Designing a nanobody against MoaE

How can a binder cover a helical surface where nonpolar side chains lie among acidic and basic ones? Burying the nonpolar groups is generally favorable, but a charged group that loses its water needs a partner in return. That is the problem at this site on molybdenum cofactor biosynthesis protein MoaE, from a Vulcanimicrobiota bacterium. All structures here, and the binding outcomes drawn from them, are computed rather than measured.

Target sequence: MICEIVREAIDVRAIEASVLAPSCGGIVSFCGVVRERADDGREVEGLYYEAHEGMARASFMAIAEEVRATMPEVRLAIVHRVGALSIGEVAVAVVAAAPHRAEAFAAARFAIDALKERSPIWKQERYCDGERVWVENRCSGERQ

Starting nanobody: EVQLVESGGGLVQAGGSLRLSCVASGISRDLLYTAWYRQPPGNERDWVATIFDDLTFYADSVKGRFTVSRDNAKNTLYLQMNSLEPEDTATYYCWDLLVNIWGQGTLVTVSS

A model of the two together, with the target as the first chain:
Amino acid sequence: MICEIVREAIDVRAIEASVLAPSCGGIVSFCGVVRERADDGREVEGLYYEAHEGMARASFMAIAEEVRATMPEVRLAIVHRVGALSIGEVAVAVVAAAPHRAEAFAAARFAIDALKERSPIWKQERYCDGERVWVENRCSGERQ
Amino acid sequence: EVQLVESGGGLVQAGGSLRLSCVASGISRDLLYTAWYRQPPGNERDWVATIFDDLTFYADSVKGRFTVSRDNAKNTLYLQMNSLEPEDTATYYCWDLLVNIWGQGTLVTVSS
């Protein structure tokens, strides 16, 4: 189980290798990637992520334990990058491995949903015109 | 605010069937991670069944008799209970795992 906040580029292949075990027949990776436009259509040059790192790691660990309580054979990694990210860079990786694909898909989906809902991670949208605006990482308009 | 409201409880004879509903309000997402629990009179809350994405899980005591399902268009969870026994008498609760919210419960009484 990997639950980390990192400042360097996320090596998704390395995470996949560390999560797999001989008992696993399926692996699912979700990557949250920096897009060229914010949800409102404005062009961004990048994003800047901050986290309360201790609380974020604790929230990732809690999410992983909830997955394990439901599906004991699932192996899970949650890694979020902080700092300045350019378009195309991976901000978050969730990797789930399981004996069968249904559990791997379910675990990966739950982990990213719960991370977005609970974890103290914020992003600053950096627009091409020089404006910078802090937003929460959760999907507040979609859920709340 | 997210709210869950259970309904469909009542008095039923042993061997009978009952369908419980749990309607969610204040939600803009699908109900992917939910569970049913029950609390028999004078006892602690026991796990009954879970929907986790497209997967379902059941307590041994209800396997083959109870079925969980959901209708995302109606934001509603169902618990179909067949072959009811007096031991199934309890207040039944639905629970949203993602945000840790419980409903108020609906009472099921199974008479012998």

Numbering is sequential along each chain, with no antibody scheme. Each step changes the binder's recognition loops (CDR1, CDR2 or CDR3) and is compared with the baseline, the best design so far.

1. The binder's Asp53 in CDR2 touches target Ala106 and forms a salt bridge with Arg109. Its Leu97 in CDR3 makes a backbone hydrogen bond to target Arg118. Say we introduce D53L and L97I: is the prediction gain, loss or no real change? Result: Gain, and both changes enter the baseline. Leu53 rests against target Ala106 and Arg109, while Ile97 keeps the hydrogen bond and reaches target Phe110. Added nonpolar contact may outweigh the lost salt bridge, but neither change can be credited alone.

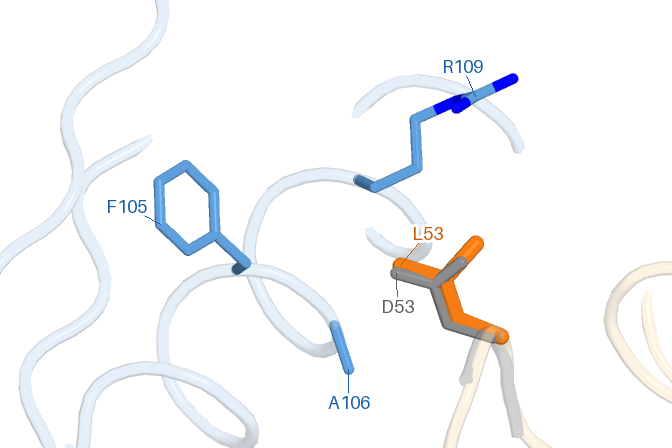
D53L beside target Phe105, Ala106 and Arg109, with the old side chain gray, the new one orange and target residues blue. Each close-up shows one of several predicted models, with close polar atoms joined by dashes; only those that persist from model to model count as bonds in the text.

2. In CDR2, Leu55 contacts target Ala102 and Glu103, and Phe57 contacts target Thr70 and Met71. Ser28 in CDR1 grazes the target's tail, and Asn100 in CDR3 has no regular partner. Does the S28N, L55V, F57R, N100R variant gain or lose predicted affinity? Result: It gains, and all four changes carry forward. Arg57 hydrogen-bonds to the target's Thr70 backbone and forms salt bridges with its Glu73 and Glu103. Arg100 pairs with target Glu66, though near the like-charged Arg118. Val55 adds target Met71, and Asn28 stays peripheral. Better charge matching plausibly contributes.

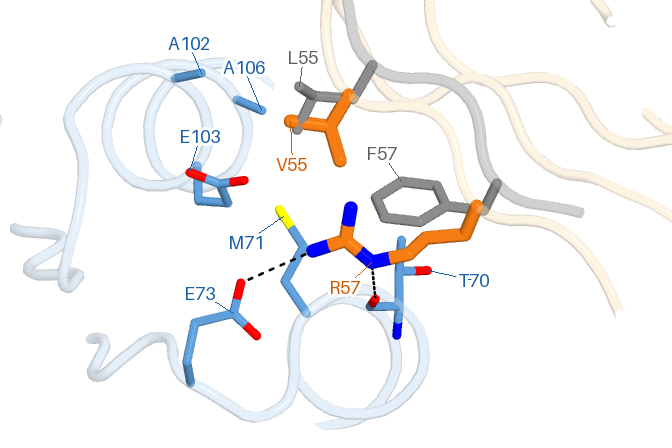
L55V and F57R among target Thr70, Met71, Glu73, Ala102 and Glu103.

3. Tyr33 in CDR1 lies against target Arg109, Phe110 and Asp113, hydrogen-bonding to the last. Phe52 in CDR2 covers target Val67, Thr70, Met71 and Phe110, while binder Ile27 and Asn28 make little or no contact. Judge I27L, N28S, Y33I and F52W together: does modelled binding drop? Result: Yes, sharply, so the baseline stands. Ile33 loses target Asp113, and binder Arg57 loses target Glu103. Trp52 keeps the old contacts and adds target Ala106, while Leu27 and Ser28 remain marginal. The missing tyrosine hydroxyl and the bulkier tryptophan are both suspects.

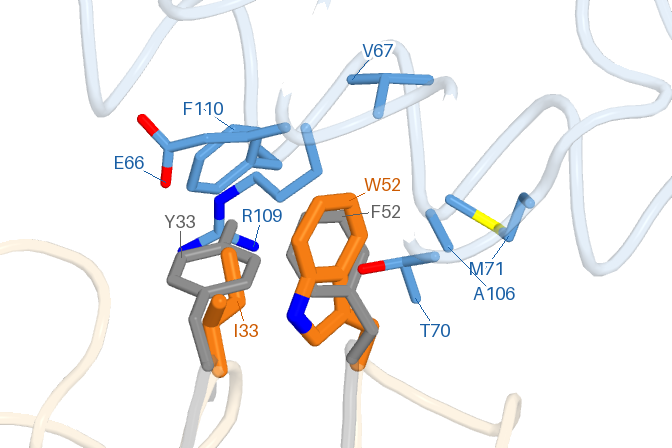
F52W and Y33I near target Val67, Thr70, Met71, Arg109 and Phe110.

4. The binder's Tyr33, Phe52 and Ile97 all touch target Phe110, and its Arg57 bridges target Glu73 and Glu103. Would you expect Y33K, F52V, R57N and I97H to keep, gain or lose binding? Result: Likely to lose a great deal, and none is kept. The binder cannot be placed reliably, so contacts offer no explanation. Removing two aromatic rings and a paired charge may simply strip away too much.

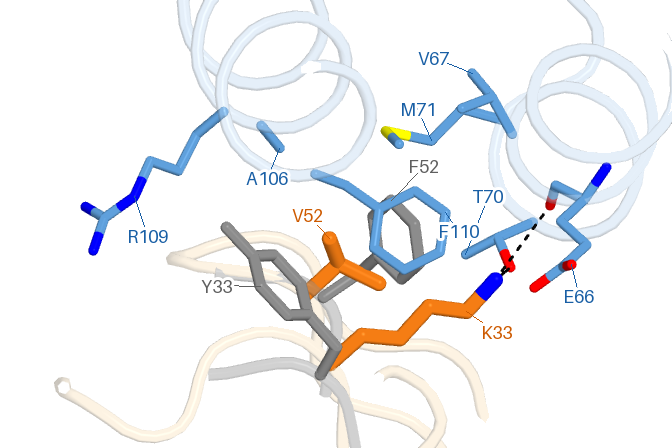
F52V and Y33K with target Thr70, Met71, Arg109 and Phe110.

5. The binder's Phe52 sits on target Val67, Thr70, Met71 and Phe110. What is the computed verdict on F52Y? Result: Detrimental, and phenylalanine stays. Tyr52 loses target Val67 but retains the others. Only a hydroxyl has been added, which suggests that this largely nonpolar patch dislikes its polarity or its extra length.

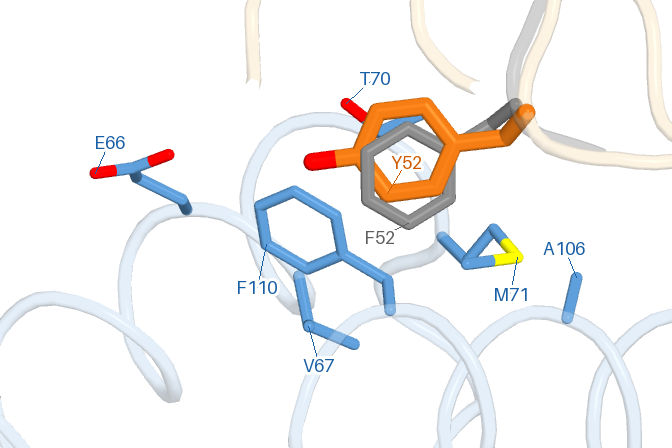
F52Y against target Val67, Thr70, Met71 and Phe110.

6. In CDR1, Asn28 brushes target Glu142 and Arg143, while Arg29 and Asp30 have no lasting contacts. Binder Phe52 occupies the nonpolar patch. Which word describes the predicted effect of N28H, R29S, D30R and F52V on binding? Result: Decline, leaving the baseline in place. Val52 reaches only target Thr70 and Ala106, Arg30 approaches the positive target Arg109, and binder Arg57 loses its salt bridges. His28 and Ser29 offer little contact. Poorer coverage and charge repulsion could each be responsible.

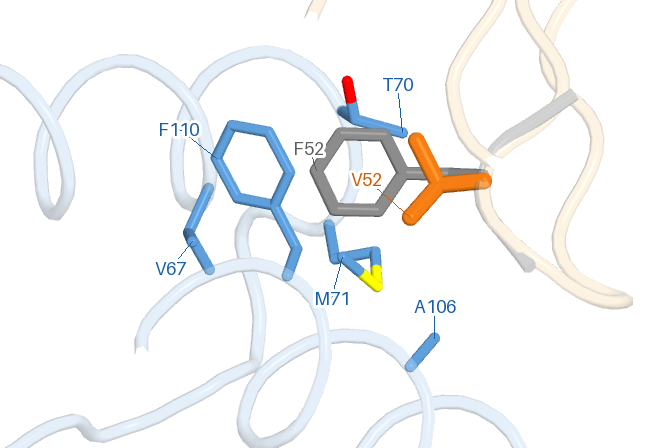
F52V with target Thr70, Met71, Ala106 and Phe110.

7. The binder's Leu53 touches target Ala106 and Arg109, its Ile97 touches target Phe110, and its Arg57 and Arg100 pair with target glutamates. Say we introduce L53D, R57K, I97T and R100K: is the prediction gain, loss or no real change? Result: No real change, and the baseline is retained. Asp53 regains the salt bridge to target Arg109, whereas Lys57 forms none. Thr97 and Lys100 preserve their predecessors' contacts. Gains and losses may cancel.

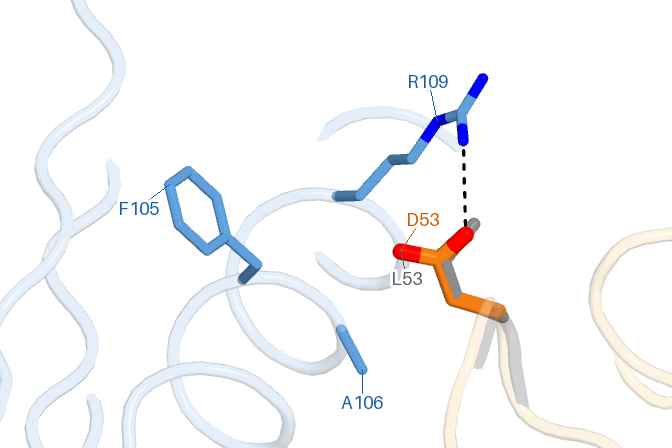
L53D beside target Phe105, Ala106 and Arg109.

8. The binder's Asn28 only skims Glu142 and Arg143 in the target's tail. Does the N28E variant gain or lose predicted affinity? Result: Neither, and asparagine stays. Glu28 finds no stable partner, so its charge probably remains in water.

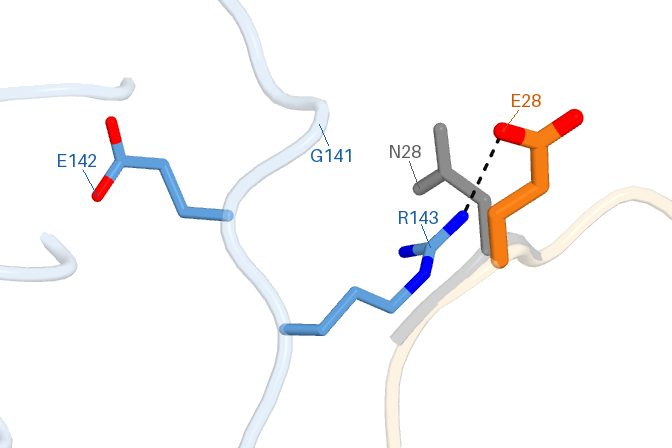
N28E with target Gly141, Glu142 and Arg143.

9. Start again from binder Asn28 and its light contact with the tail. Judge N28D: does modelled binding drop? Result: No, it holds steady, and the baseline is unchanged. Asp28 just grazes target Glu142. With both acidic replacements neutral, this position appears to matter little.

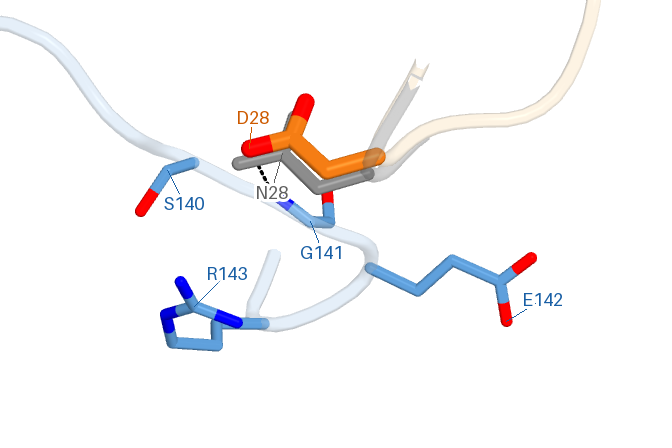
N28D with target Ser140, Gly141, Glu142 and Arg143.

10. The binder's Ile27 and Arg29 lack regular partners, its Tyr33 hydrogen-bonds to target Asp113, and its Arg57 pairs with target Glu73 and Glu103. Would you expect I27P, R29I, Y33W and R57K to keep, gain or lose binding? Result: Likely to lose heavily, and all are discarded. No dependable arrangement emerges to explain why. Lys57 is tolerated in step 7, so suspicion falls more on the bulky Trp33 or on proline reshaping CDR1.

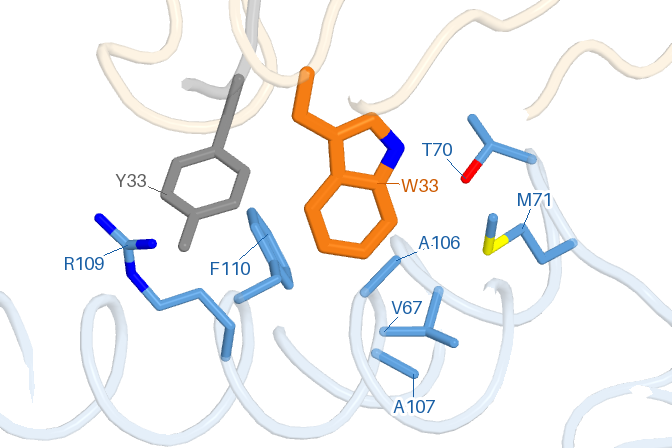
Y33W with target Ala106, Ala107, Arg109 and Phe110.

11. The binder's Phe52 covers the patch around target Met71 and Phe110, and its Arg100 sits near target Glu66 and Arg118. What is the computed verdict on F52L with R100G? Result: Neutral, and neither is adopted. Leu52 retains target Thr70 and Phe110, and binder Val55 gains target Ala106, so a ring seems dispensable at position 52. Gly100 gives up both an attraction and a repulsion, which may offset each other.

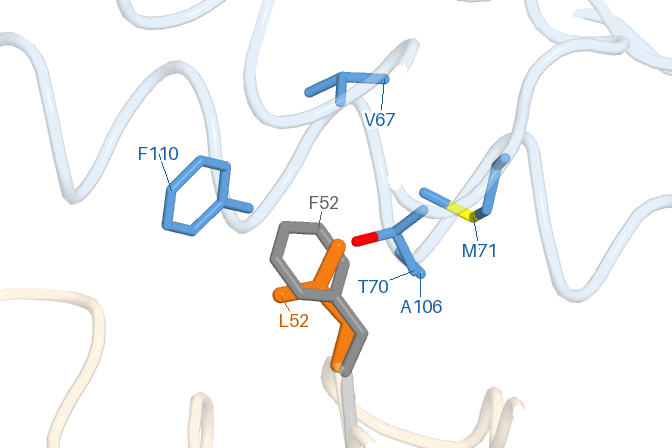
F52L with target Val67, Thr70, Met71, Ala106 and Phe110.

12. The binder's Leu53 lies against target Ala106 and Arg109, and its Arg57 engages target Thr70, Glu73 and Glu103. Say we introduce just L53D and R57K: is the prediction gain, loss or no real change? Result: No real change, so the baseline stays. Asp53 pairs with target Arg109, while Lys57 merely rests on target Thr70. As in step 7, a new salt bridge may compensate for those lost.

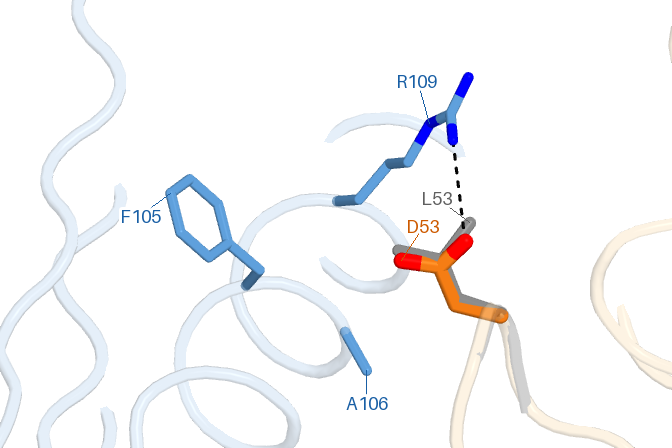
L53D near target Phe105, Ala106 and Arg109.

13. The binder's Leu53 meets target Ala106 and Arg109, and its Val55 meets target Met71, Ala102 and Glu103. Say we introduce L53Y and V55T: is the prediction gain, loss or no real change? Result: A large loss, and both are dropped. Tyr53 adds target Phe105, but Thr55 disengages and binder Arg57 loses its salt bridges. Threonine resembles valine in shape but is polar. That polarity, or the larger ring at position 53, may displace CDR2.

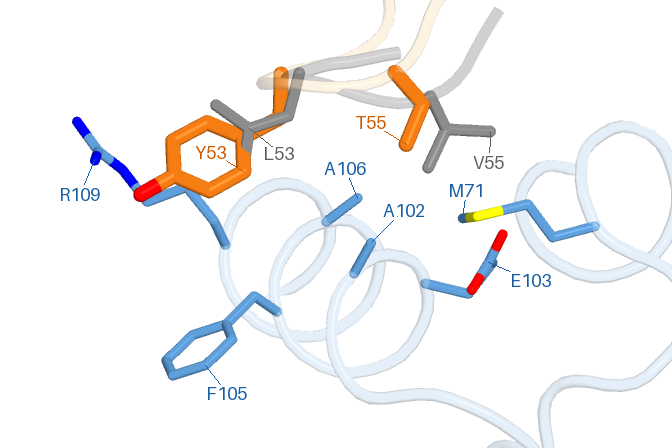
L53Y and V55T with target Met71, Ala102, Glu103, Phe105 and Arg109.

14. Leu98 in CDR3 lies along target Asp113, Ala114 and Glu117, with a backbone hydrogen bond to Arg118. Binder Val55 contacts target Met71, Ala102 and Glu103. Does the V55N, L98N variant gain or lose predicted affinity? Result: It loses substantially, and the baseline holds. The modelled complex is too uncertain to show new contacts. Amides are costly to bury without partners, so either replacement could be harmful.

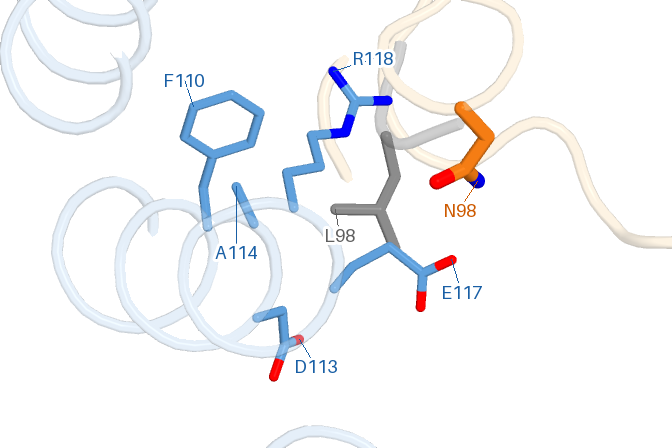
L98N with target Asp113, Ala114, Glu117 and Arg118.

15. Thr50 in CDR2 makes only glancing contact with target Thr70. Judge T50Q: does modelled binding drop? Result: Yes, steeply, and threonine stays. Gln50 gains a hydrogen bond to target Thr70, yet binder Arg57 loses its bridges to target Glu73 and Glu103. The longer side chain probably shifts the loop, so that the new bond costs more than it returns.

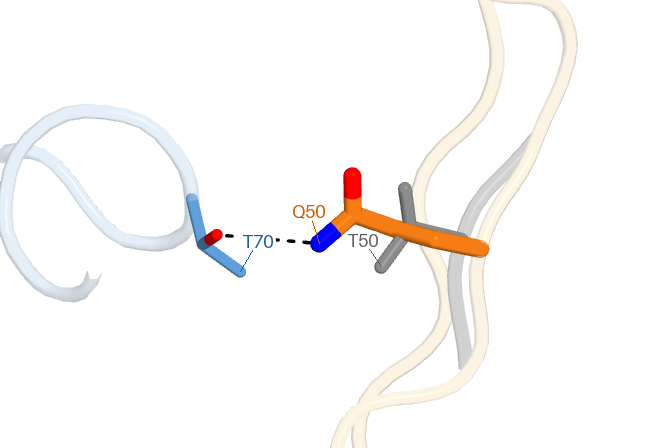
T50Q beside target Thr70.

16. The binder's Phe52 still contacts target Val67, Thr70, Met71 and Phe110. Would you expect F52M to keep, gain or lose binding? Result: Likely to gain, and Met52 joins the baseline. It touches only target Thr70 and Phe110, but binder Leu53, Val55 and Arg57 gain close contact with target Phe105, Ala106 and Thr70, respectively. A flexible, unbranched side chain may let CDR2 settle more snugly than rings or branched chains do.

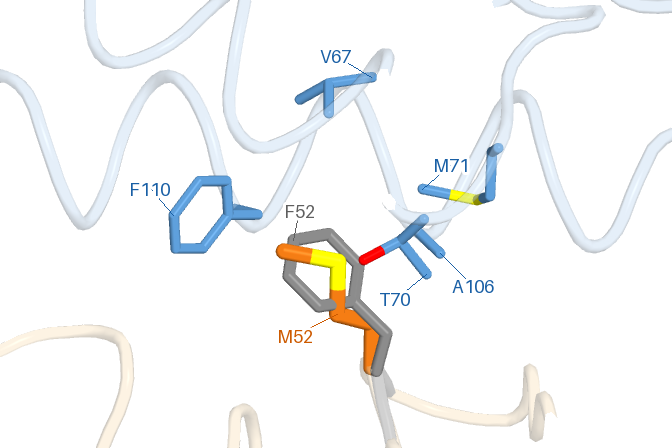
F52M with target Val67, Thr70, Met71, Ala106 and Phe110.

17. The binder's Thr50 brushes target Thr70, and its Val55 nestles among target Met71, Ala102, Glu103 and Ala106. What is the computed verdict on T50S with V55W? Result: Strongly detrimental, and neither is kept. Ser50 loses contact, and Trp55 reaches target Thr70 but leaves both alanines. Binder Met52 loses target Thr70, and binder Arg57 loses its salt bridges. Tryptophan is plausibly too large here, although T50S may contribute.

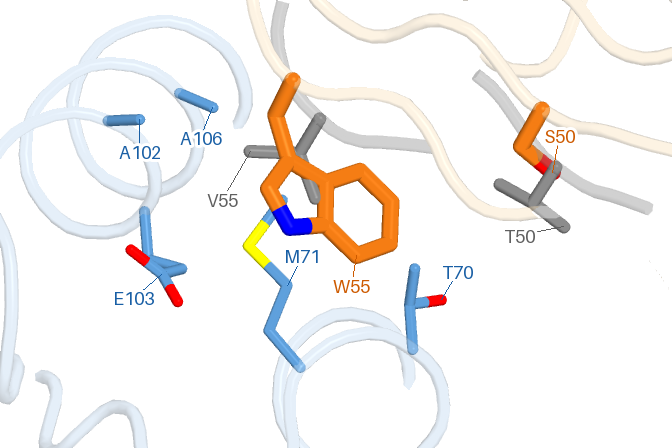
V55W and T50S with target Thr70, Met71, Ala102, Glu103 and Ala106.

The best design comes from step 16 and is predicted to bind far better than the start, with a confidently modelled interface. It carries S28N, F52M, D53L, L55V, F57R, L97I and N100R.

Final sequence: EVQLVESGGGLVQAGGSLRLSCVASGINRDLLYTAWYRQPPGNERDWVATIMLDVTRYADSVKGRFTVSRDNAKNTLYLQMNSLEPEDTATYYCWDILVRIWGQGTLVTVSS

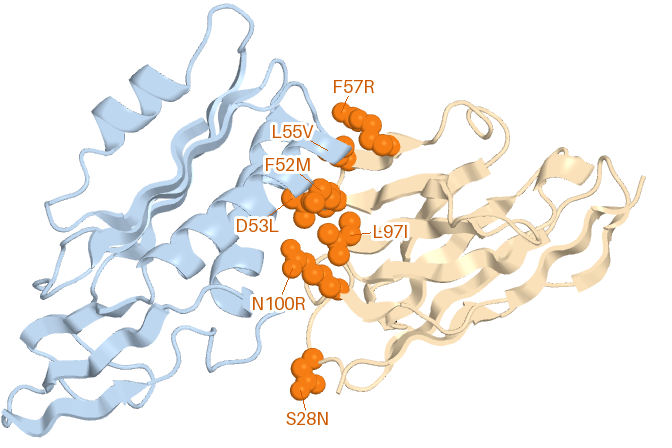
The whole final complex, with the target pale blue, the binder pale orange and side chains that differ from the start as orange spheres.

What does this target want from a binder? The predictions favor moderately sized nonpolar side chains over its Met71, Ala106 and Phe110, with polar partners for the surrounding charges. In CDR2, methionine does best at position 52, where phenylalanine is workable and leucine appears so too. Position 55 favors compact, nonpolar valine. Leu53 goes well with Arg57, which reaches target Glu73 and Glu103, although Asp53 with Lys57 fares about as well.

The favored designs also keep binder Tyr33 bonded to target Asp113, and binder Leu98 against target Ala114, with backbone hydrogen bonds linking positions 97 and 98 to target Arg118. The case for Tyr33 and Leu98 rests on combined changes. Binder position 28 is permissive, and position 100 seems so.

The predictions argue against tyrosine at 52 and glutamine at 50 and, less directly, against polar or bulky residues at 55. Above all, they favor a CDR2 that fits as a whole, since a new contact can come at the expense of its neighbors.